Substitutions in a minibinder against ArsC2

The target is the bacterial arsenate-mycothiol transferase ArsC2.

Target sequence: MAQVLFVCVHNAGRSQMAKALFNHLARQRGLPFRAESAGTQPAPHIHPTVAETMREVGIDLSLEHPKALTDAMVRQAQRVIVMGCAVDTQACPAILLRDVEDWGLPDPKDLPLPQVRAIRDTVRQKVEALLTQLEAEGAGQRV

Starting binder sequence: NKSPEERREEEFERRARRLYKASVKRLRKLLENGKDLKELKKAYEFAQRLREILEEMFGEELPEDDELFAKAEAKIKELEQ

Backbone model:
């Protein structure tokens, strides 16, 4: 179902940004790609500063919730991308069974808003590149 | 010709079998020679999760390992008392 799975520990910052930006920008570009996100130890809620910085760019996270990463999600995704946090493979060993990309992003928790905005903007740039890559791969691959 | 999805599924299964074999070997070693409850529990839980992947996602039957897992579980309960 979802082509891309974004993973971090708590699913409260970086992976939520990545999911929301991916889906927002894919829709704006008329692309059929969709993303999901999850965490190995989901937090009770999305970080308020993350939600605020996303709202500044027109993306509403109020209906989003952190959710647990499952082995099925990892199996089913076409791409699995970790945000740069140490993902607990003891809790979800399916991660070890995939070729996983690591975006190496800093953790926005407890950072001042300007730094959270910088993380958001970095995520946007990586998502735009990923969407362009996925689009080119679809154009270059035929049944 | 296999689709990219089919190739990904085959590789996932192949890696699961390989990692499971390694996890069973480590669990057996810790059960025979180890005295560290923390490491034994971690190895048991890791092997059990991989066993579940093979059984639930790929329909494997792994009865040859039943005795190992039972012994590991019993040893963990003994050491926790």
């Amino acid at each position: 179902m979802a082509q891309v799975l974004f993973v971090c520990v708590h699913n409260a910052g970086r992976s939520q940004m990545a999911k929301a930006l991916f889906n927002h920008l894919a829709r704006q570009r008329g692309l059929p790609f969709r993303a999901e996100s999850a965490g190995t130890q989901p937090a009770p809620h999305i970080h308020p500063t993350v939600a605020e910085t996303m709202r500044e760019v027109g993306i509403d996270l109020s209906l989003e919730h952190p959710k647990a990463l499952t082995d099925a999600m990892v199996r089913q995704a076409q791409r699995v991308i970790v945000m740069g946090c140490a993902v607990d493979t003891q809790a979800c060993p399916a991660i070890l069974l995939r070729d996983v990309e690591d975006w190496g992003l800093p953790d926005p928790k407890d950072l001042p808003l300007p730094q959270v905005r910088a993380i958001r903007d970095t995520v946007r740039q990586k998502v735009e590149a990923l969407l362009t890559q996925l689009e080119a791969e679809g154009a270059g691959q035929r049944v | 010709n296999k689709s990219p999805e089919e190739r990904r599924e085959e590789e996932f299964e192949r890696r699961a079998r390989r990692l499971y074999k390694a996890s069973v070997k480590r669990l057996r070693k810790l059960l025979e020679n180890g005295k560290d409850l923390k490491e034994l529990k971690k190895a048991y839980e890791f092997a059990q999760r991989l066993r579940e992947i093979l059984e639930e996602m790929f329909g494997e039957e792994l009865p040859e390992d039943d005795e190992l897992f039972a012994k590991a579980e019993a040893k963990i309960k003994e050491l926790e008392q």

All structures and binding effects described here are computed predictions, and none is measured.

Q: With the starting binder as the template, is the predicted effect of p.Arg8Glu + p.Leu19Met + p.Ile53Tyr on affinity positive, negative, or null?

A: Strongly negative, so the template stays. In it, Arg8 hydrogen-bonds to the backbone of target Ala77, Leu19 rests on target Leu96 and Leu97, and Ile53 meets target Asp71. The mutant has no reliable modelled placement, and no single substitution can be blamed.

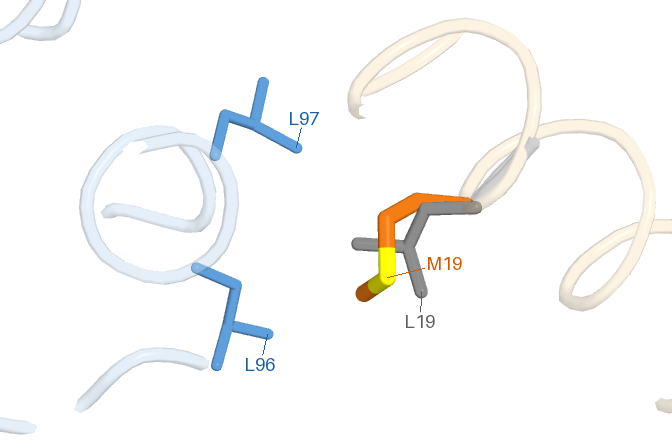
The p.Leu19Met substitution is overlaid on the template's pose near target Leu96 and Leu97, with the old side chain gray, the new one orange and target residues blue. Here and below, any dashes link polar atoms that lie close in one sampled model; the description keeps to bonds found in a majority of the models.

Q: How would you characterise the modelled impact of p.Glu9Asp + p.Ala16Gly + p.Met57Phe on the bound state?

A: The bound state is stabilised, and this mutant becomes the template. On the binder's first helix, Asp9 keeps the salt bridge to target Arg75, and position 16 still only grazes target Leu97. On the second, Phe57 adds target Ala72 to methionine's contacts with Asp71 and Arg75, while binder Ile53 gains target Ala94. Broader packing by the ring may contribute, though it is not isolated here.

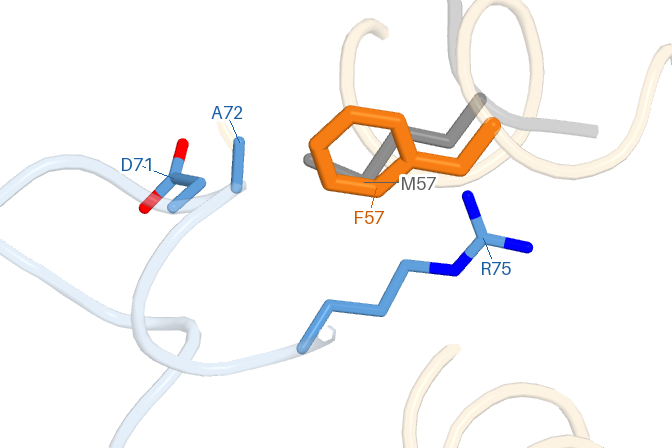
The p.Met57Phe substitution is shown with target Asp71, Ala72 and Arg75.

Q: What happens to predicted affinity when p.Asp9Glu + p.Gly16Ala + p.Phe57Asp is introduced into the binder?

A: Affinity falls, and the template is kept. Positions 9 and 16 revert with similar contacts. Asp57 forms a salt bridge with target Arg75 but gives up Asp71 and Ala72, and binder Ile53 loses target Ala94. The new charge pair apparently cannot replace the lost packing.

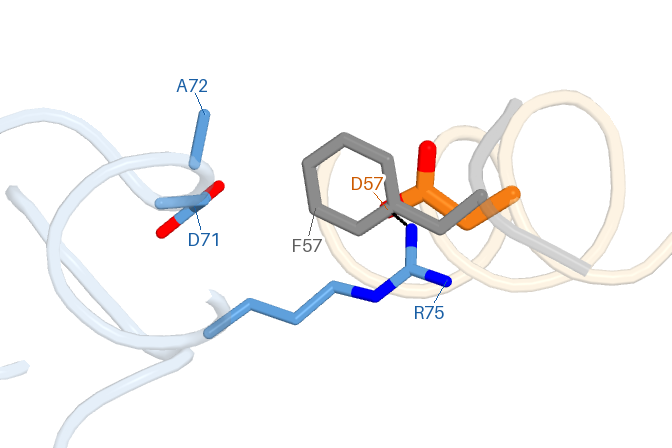
The p.Phe57Asp substitution is shown with target Asp71, Ala72 and Arg75.

Q: Would you expect p.Phe12His + p.Glu45Arg + p.Phe57Leu to loosen this binder's hold on the target?

A: Yes, the predicted hold loosens greatly, and the mutant is dropped. The template's Phe12 nestles among target Arg75, Ala94, Leu97 and Arg98, whereas its Glu45 only brushes target Gln90. A more polar ring at 12 and loss of the ring at 57 may both matter, but no dependable complex emerges to show this.

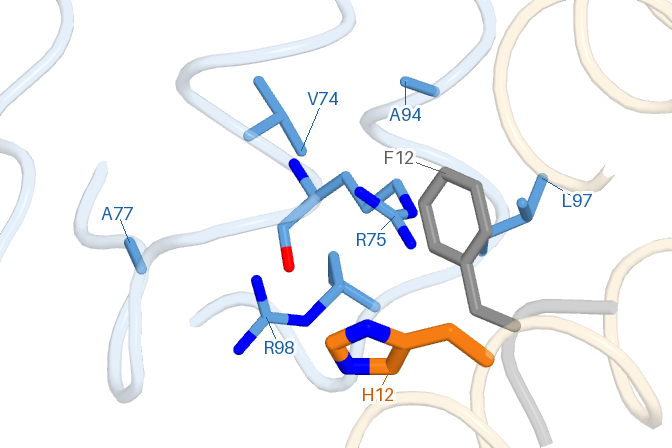
The p.Phe12His substitution appears among target Val74, Arg75, Ala77, Ala94, Leu97 and Arg98.

Q: Does the p.Phe12Tyr + p.Leu19Val + p.Leu50Arg mutant gain or lose predicted affinity?

A: It loses a great deal and is set aside, its placement uncertain. Tyrosine adds a hydroxyl to a packed ring, valine shortens the side chain facing target Leu96 and Leu97, and arginine puts charge where Leu50 meets target Pro93. Any of these could disturb nonpolar packing.

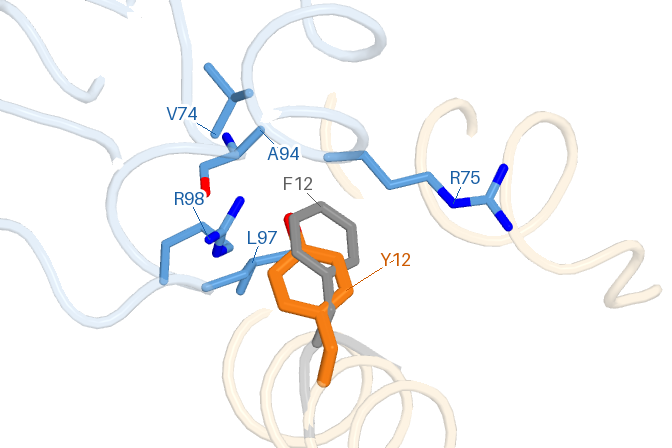
The p.Phe12Tyr substitution is overlaid on the template's pose near target Arg75, Ala94, Leu97 and Arg98.

Q: Would p.Phe12Gln + p.Glu45Asp + p.Phe46Leu help or hurt the modelled interaction?

A: It hurts badly, so the template stands. Binder Phe46 normally lies against target Gln90, Pro93 and Leu96. Removing its ring along with that of Phe12 plausibly strips away much of the hydrophobic contact surface, although the mutant's own contacts cannot be assigned.

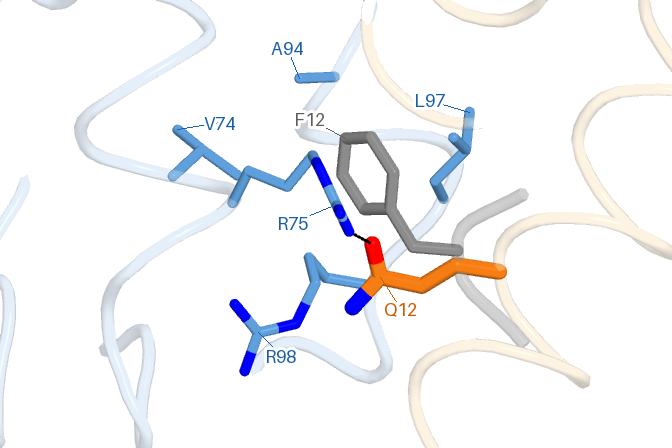
The p.Phe12Gln substitution appears among target Val74, Arg75, Ala94, Leu97 and Arg98.

Q: Is the computed effect of p.Gly16Ile on affinity positive, negative, or null?

A: Strongly negative, and glycine stays. Gly16 lies just within reach of target Leu97, and this substitution alone leaves no convincing bound arrangement. Since alanine is also accommodated here, the likely explanation is that a bulky, branched side chain lacks room.

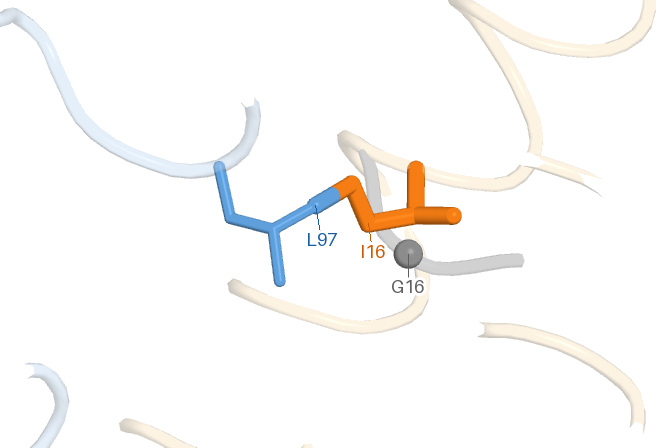
The p.Gly16Ile substitution is shown beside target Leu97.

Q: How does p.Gly16Pro + p.Glu45Ile + p.Phe46Met affect the predicted bound state?

A: It is severely destabilised, and the template is retained. The mutant cannot be placed with confidence. Proline may distort the first helix, and flexible methionine may cover target Pro93 and Leu96 less well than Phe46 does, but the effects are not separable.

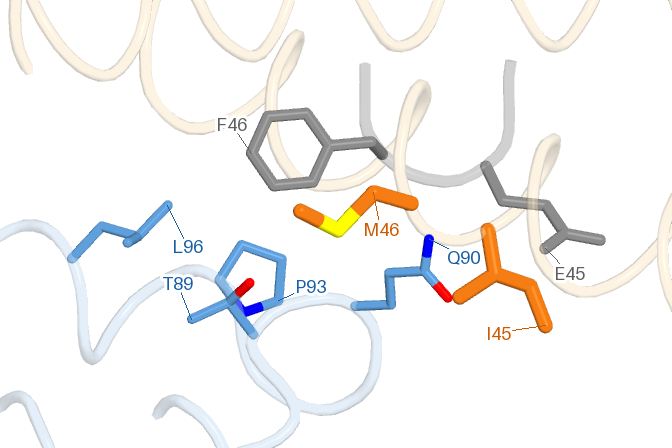
The p.Phe46Met + p.Glu45Ile substitutions appear with target Thr89, Gln90, Pro93 and Leu96.

Q: What happens to computed affinity when the binder receives p.Arg8Gln + p.Gly16Tyr + p.Arg49Glu?

A: Affinity falls sharply, and nothing is carried forward. The template's Arg49 forms a salt bridge with target Asp71 and a hydrogen bond to the backbone of target Ala91. Glutamate could repel Asp71, tyrosine could crowd position 16, and Gln8 could alter packing against target Gln78. No trustworthy complex is available to distinguish these possibilities.

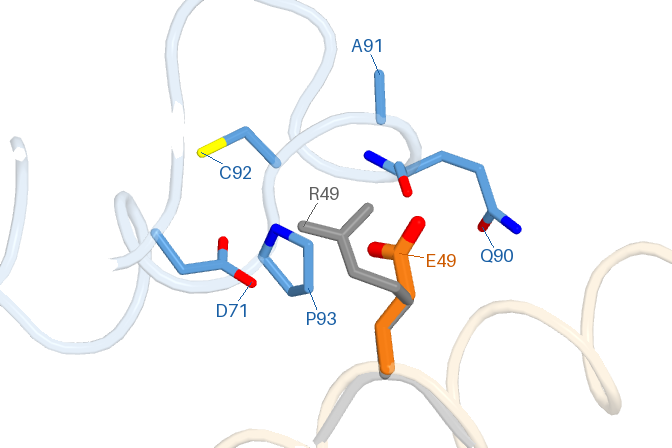
The p.Arg49Glu substitution is overlaid on the template's pose near target Asp71, Gln90, Ala91 and Pro93.

Q: Would you expect p.Phe58Tyr to loosen the binder's hold?

A: No, the predicted hold tightens, and this mutant becomes the template. Phe58, on the second helix, makes only glancing contact with target Arg75, whereas Tyr58 hydrogen-bonds to it. The added hydroxyl probably explains the gain, giving the arginine a polar partner while preserving the ring.

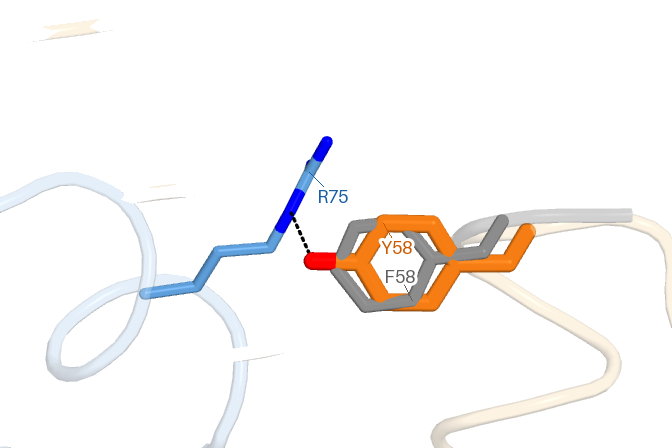
The p.Phe58Tyr substitution is shown beside target Arg75.

Q: Does the p.Glu45Ser + p.Arg49Gln + p.Glu52Arg mutant gain or lose predicted affinity?

A: It gains affinity and becomes the template. Gln49 exchanges arginine's links to target Asp71 and Ala91 for a hydrogen bond to the backbone of target Gln90, still resting on Pro93. Ser45, like the glutamate before it, only skims target Gln90, and position 52 has no lasting target contact in either form. These contacts do not clearly explain the improvement.

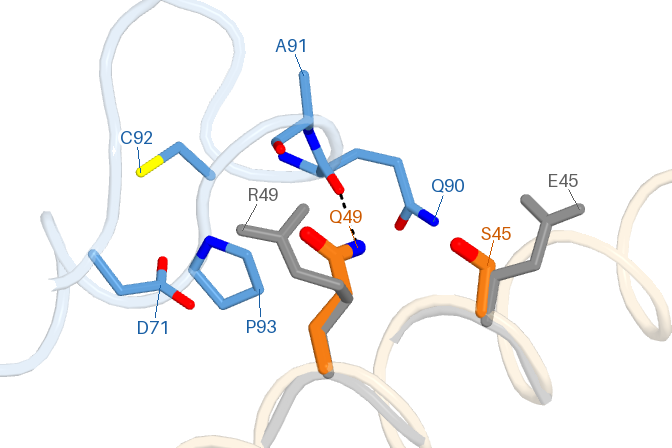
The p.Arg49Gln + p.Glu45Ser substitutions appear with target Asp71, Gln90, Ala91 and Pro93.

Q: Would p.Phe12Gln + p.Gly16Met + p.Leu50Met help or hurt the predicted interaction?

A: It hurts greatly, leaving the template in place. The mutant finds no well-defined position on the target. Losing the Phe12 ring and enlarging position 16 are both plausible causes, and methionine may also disturb the fit of Leu50 against target Pro93 and Leu97.

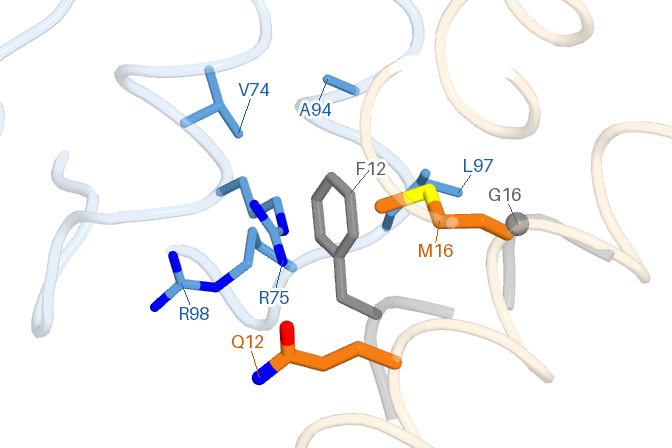
The p.Phe12Gln + p.Gly16Met substitutions are overlaid on the template's pose near target Arg75, Ala94, Leu97 and Arg98.

Q: Is the modelled effect of p.Arg8Asn + p.Asp9Glu + p.Lys42Thr on affinity positive, negative, or null?

A: Strongly negative, so the mutant is discarded. Asn8 loses the hydrogen bond to target Ala77 and scarcely reaches Gln78 and Arg98. Thr42 loses lysine's packing and backbone hydrogen bond with target Gln90. Glu9 preserves the salt bridge to target Arg75, but binder Tyr58 loses its bond to that residue, and binder Leu50 leaves target Leu97. Shorter side chains at 8 and 42 may unsettle the wider interface.

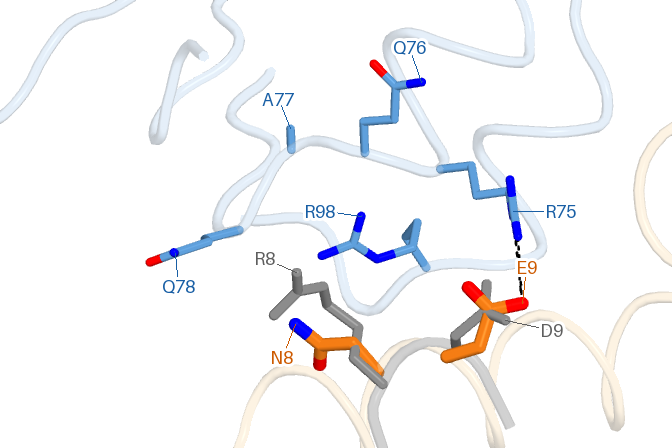
The p.Arg8Asn + p.Asp9Glu substitutions appear with target Arg75, Ala77, Gln78 and Arg98.

Q: How would you characterise the predicted impact of p.Phe57Gln on the bound state?

A: The bound state is destabilised, and Phe57 stays. Gln57 hydrogen-bonds to target Arg75 and lies against it, but no longer covers target Asp71 and Ala72. Binder Phe12 gains packing with target Val74, as does binder Tyr58 with target Arg75. Even so, the ring's broad contact seems worth more than these additions.

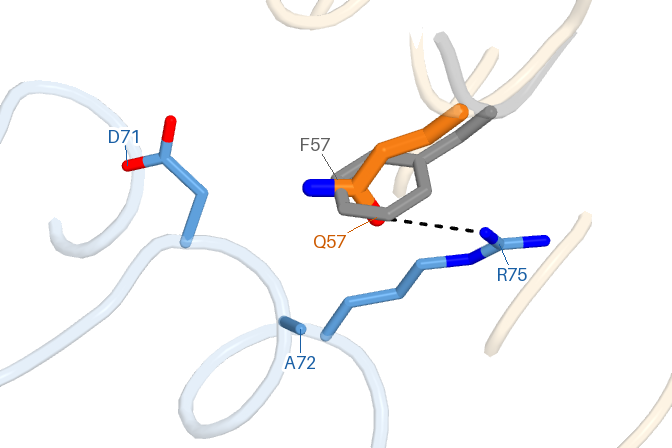
The p.Phe57Gln substitution is shown with target Asp71, Ala72 and Arg75.

Q: What happens to predicted affinity when p.Arg15Glu + p.Lys42Ser + p.Ile53Leu is introduced?

A: Affinity falls steeply, and the template remains. Binder Arg15 pairs with target Asp99, so glutamate may turn attraction into repulsion. The other substitutions could disturb Lys42's contact with target Gln90 and Ile53's fit against target Asp71, Ala94 and Leu97. The mutant's geometry is too uncertain to decide.

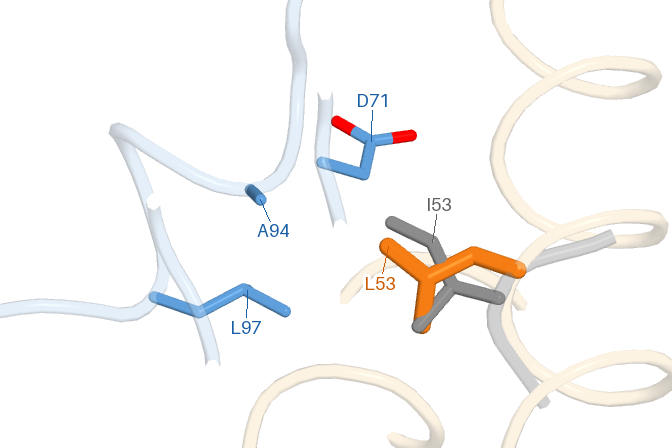
The p.Ile53Leu substitution is shown with target Asp71, Ala94 and Leu97.

Q: Would you expect p.Phe12Met + p.Lys42Tyr + p.Gln49Leu to loosen the binder's hold?

A: Yes, the modelled hold loosens drastically, and the mutant is rejected. No credible complex results. Met12 is hydrophobic but lacks a flat ring, Tyr42 puts bulk beside target Gln90, and the Leu49 side chain cannot hydrogen-bond to that residue's backbone. Each may contribute.

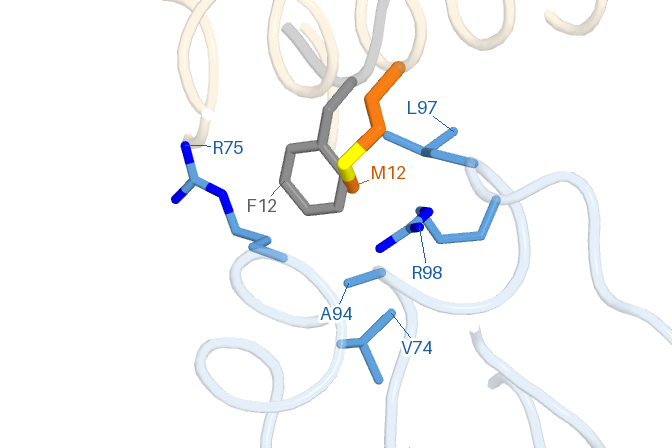
The p.Phe12Met substitution appears among target Val74, Arg75, Ala94, Leu97 and Arg98.

Q: Does the p.Phe12Ala + p.Phe46His + p.Gln49Met mutant gain or lose computed affinity?

A: It loses heavily, and the template is unchanged. Ala12 probably leaves a gap beside target Ala94 and Leu97, His46 brings polarity toward target Pro93 and Leu96, and Met49 lacks glutamine's hydrogen-bonding amide. With the binding mode unresolved, their roles remain inferences.

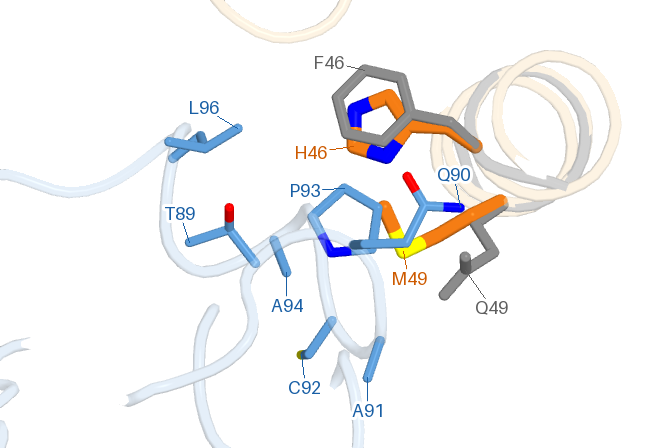
The p.Phe46His + p.Gln49Met substitutions are overlaid on the template's pose near target Gln90, Ala91, Pro93 and Leu96.

Q: Would p.Gln49Arg + p.Tyr58Phe + p.Leu62Tyr help or hurt the modelled interaction?

A: It hurts, so the template is kept. Arg49 recovers its links to target Asp71 and Ala91 in place of Gln90. Phe58 leans on target Arg75 without the hydrogen bond, and binder Ile53 loses target Leu97. Position 62, in a binder loop, makes no persistent target contact either way. The loss fits the earlier benefit of Tyr58, though the other substitutions may share responsibility.

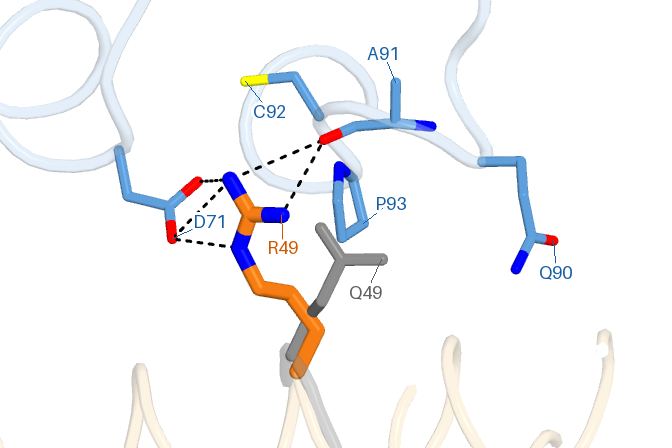
The p.Gln49Arg substitution is shown with target Asp71, Gln90, Ala91 and Pro93.

Q: Is the predicted effect of p.Phe12Leu + p.Arg15Met + p.Ile53Ala on affinity positive, negative, or null?

A: Strongly negative, and the mutant is not adopted. The replaced residues all touch target Leu97 in the template. Smaller side chains at 12 and 53 probably thin that packing, and Met15 cannot form a salt bridge with target Asp99, but the new contacts cannot be reliably modelled.

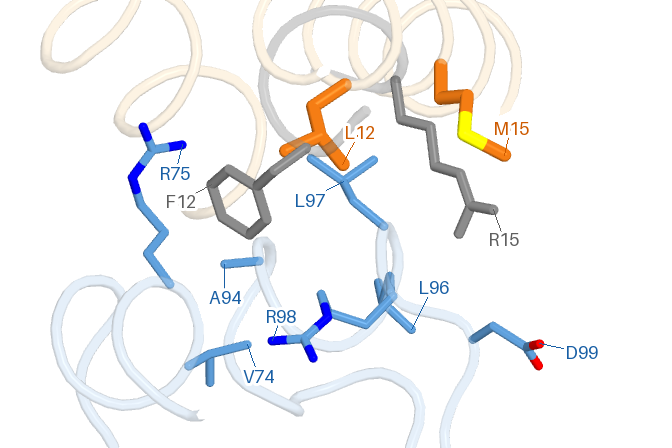
The p.Phe12Leu + p.Arg15Met substitutions appear with target Arg75, Ala94, Leu97, Arg98 and Asp99.

The best design overall is the last template, carrying p.Glu9Asp + p.Ala16Gly + p.Glu45Ser + p.Arg49Gln + p.Glu52Arg + p.Met57Phe + p.Phe58Tyr. It is predicted to bind far better than the starting binder, with a confidently modelled interface.

Final binder sequence: NKSPEERRDEEFERRGRRLYKASVKRLRKLLENGKDLKELKKAYSFAQQLRRILEEFYGEELPEDDELFAKAEAKIKELEQ

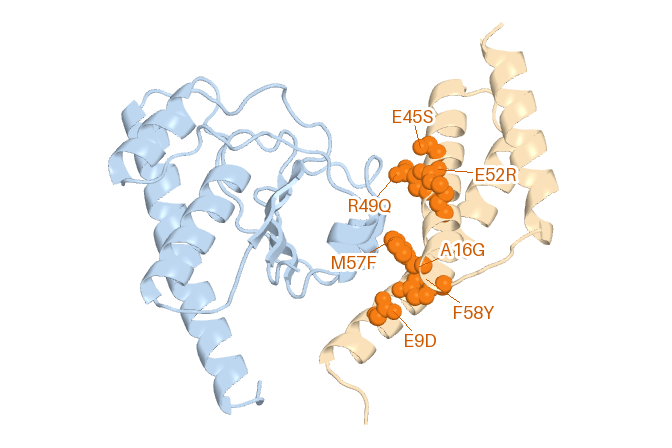
The whole final complex is shown with the target pale blue, the binder pale orange and the side chains that differ from the start as orange spheres.

Against this target, the predictions favour hydrophobic cover for its Pro93, Ala94, Leu96 and Leu97, supplied by binder Phe12, Leu19, Phe46, Leu50 and Ile53. Every mutant replacing one of these fares far worse, although always with other substitutions present. Around target Arg75, they favour an acidic residue at binder position 9, a broadly packing phenylalanine at 57 and a hydrogen-bonding tyrosine at 58, the last two supported by single substitutions.

The favoured binder also keeps long, basic side chains: Arg8 by target Ala77 and Gln78, Arg15 by target Asp99, and Lys42 by target Gln90. Binder Gln49 is favoured as part of a set with Ser45 and Arg52, so a salt bridge to target Asp71 appears dispensable. The predictions argue against anything larger than alanine at binder position 16, against trading the ring at 57 for polar contacts and, less directly, against acidic residues at 8, 15 or 49.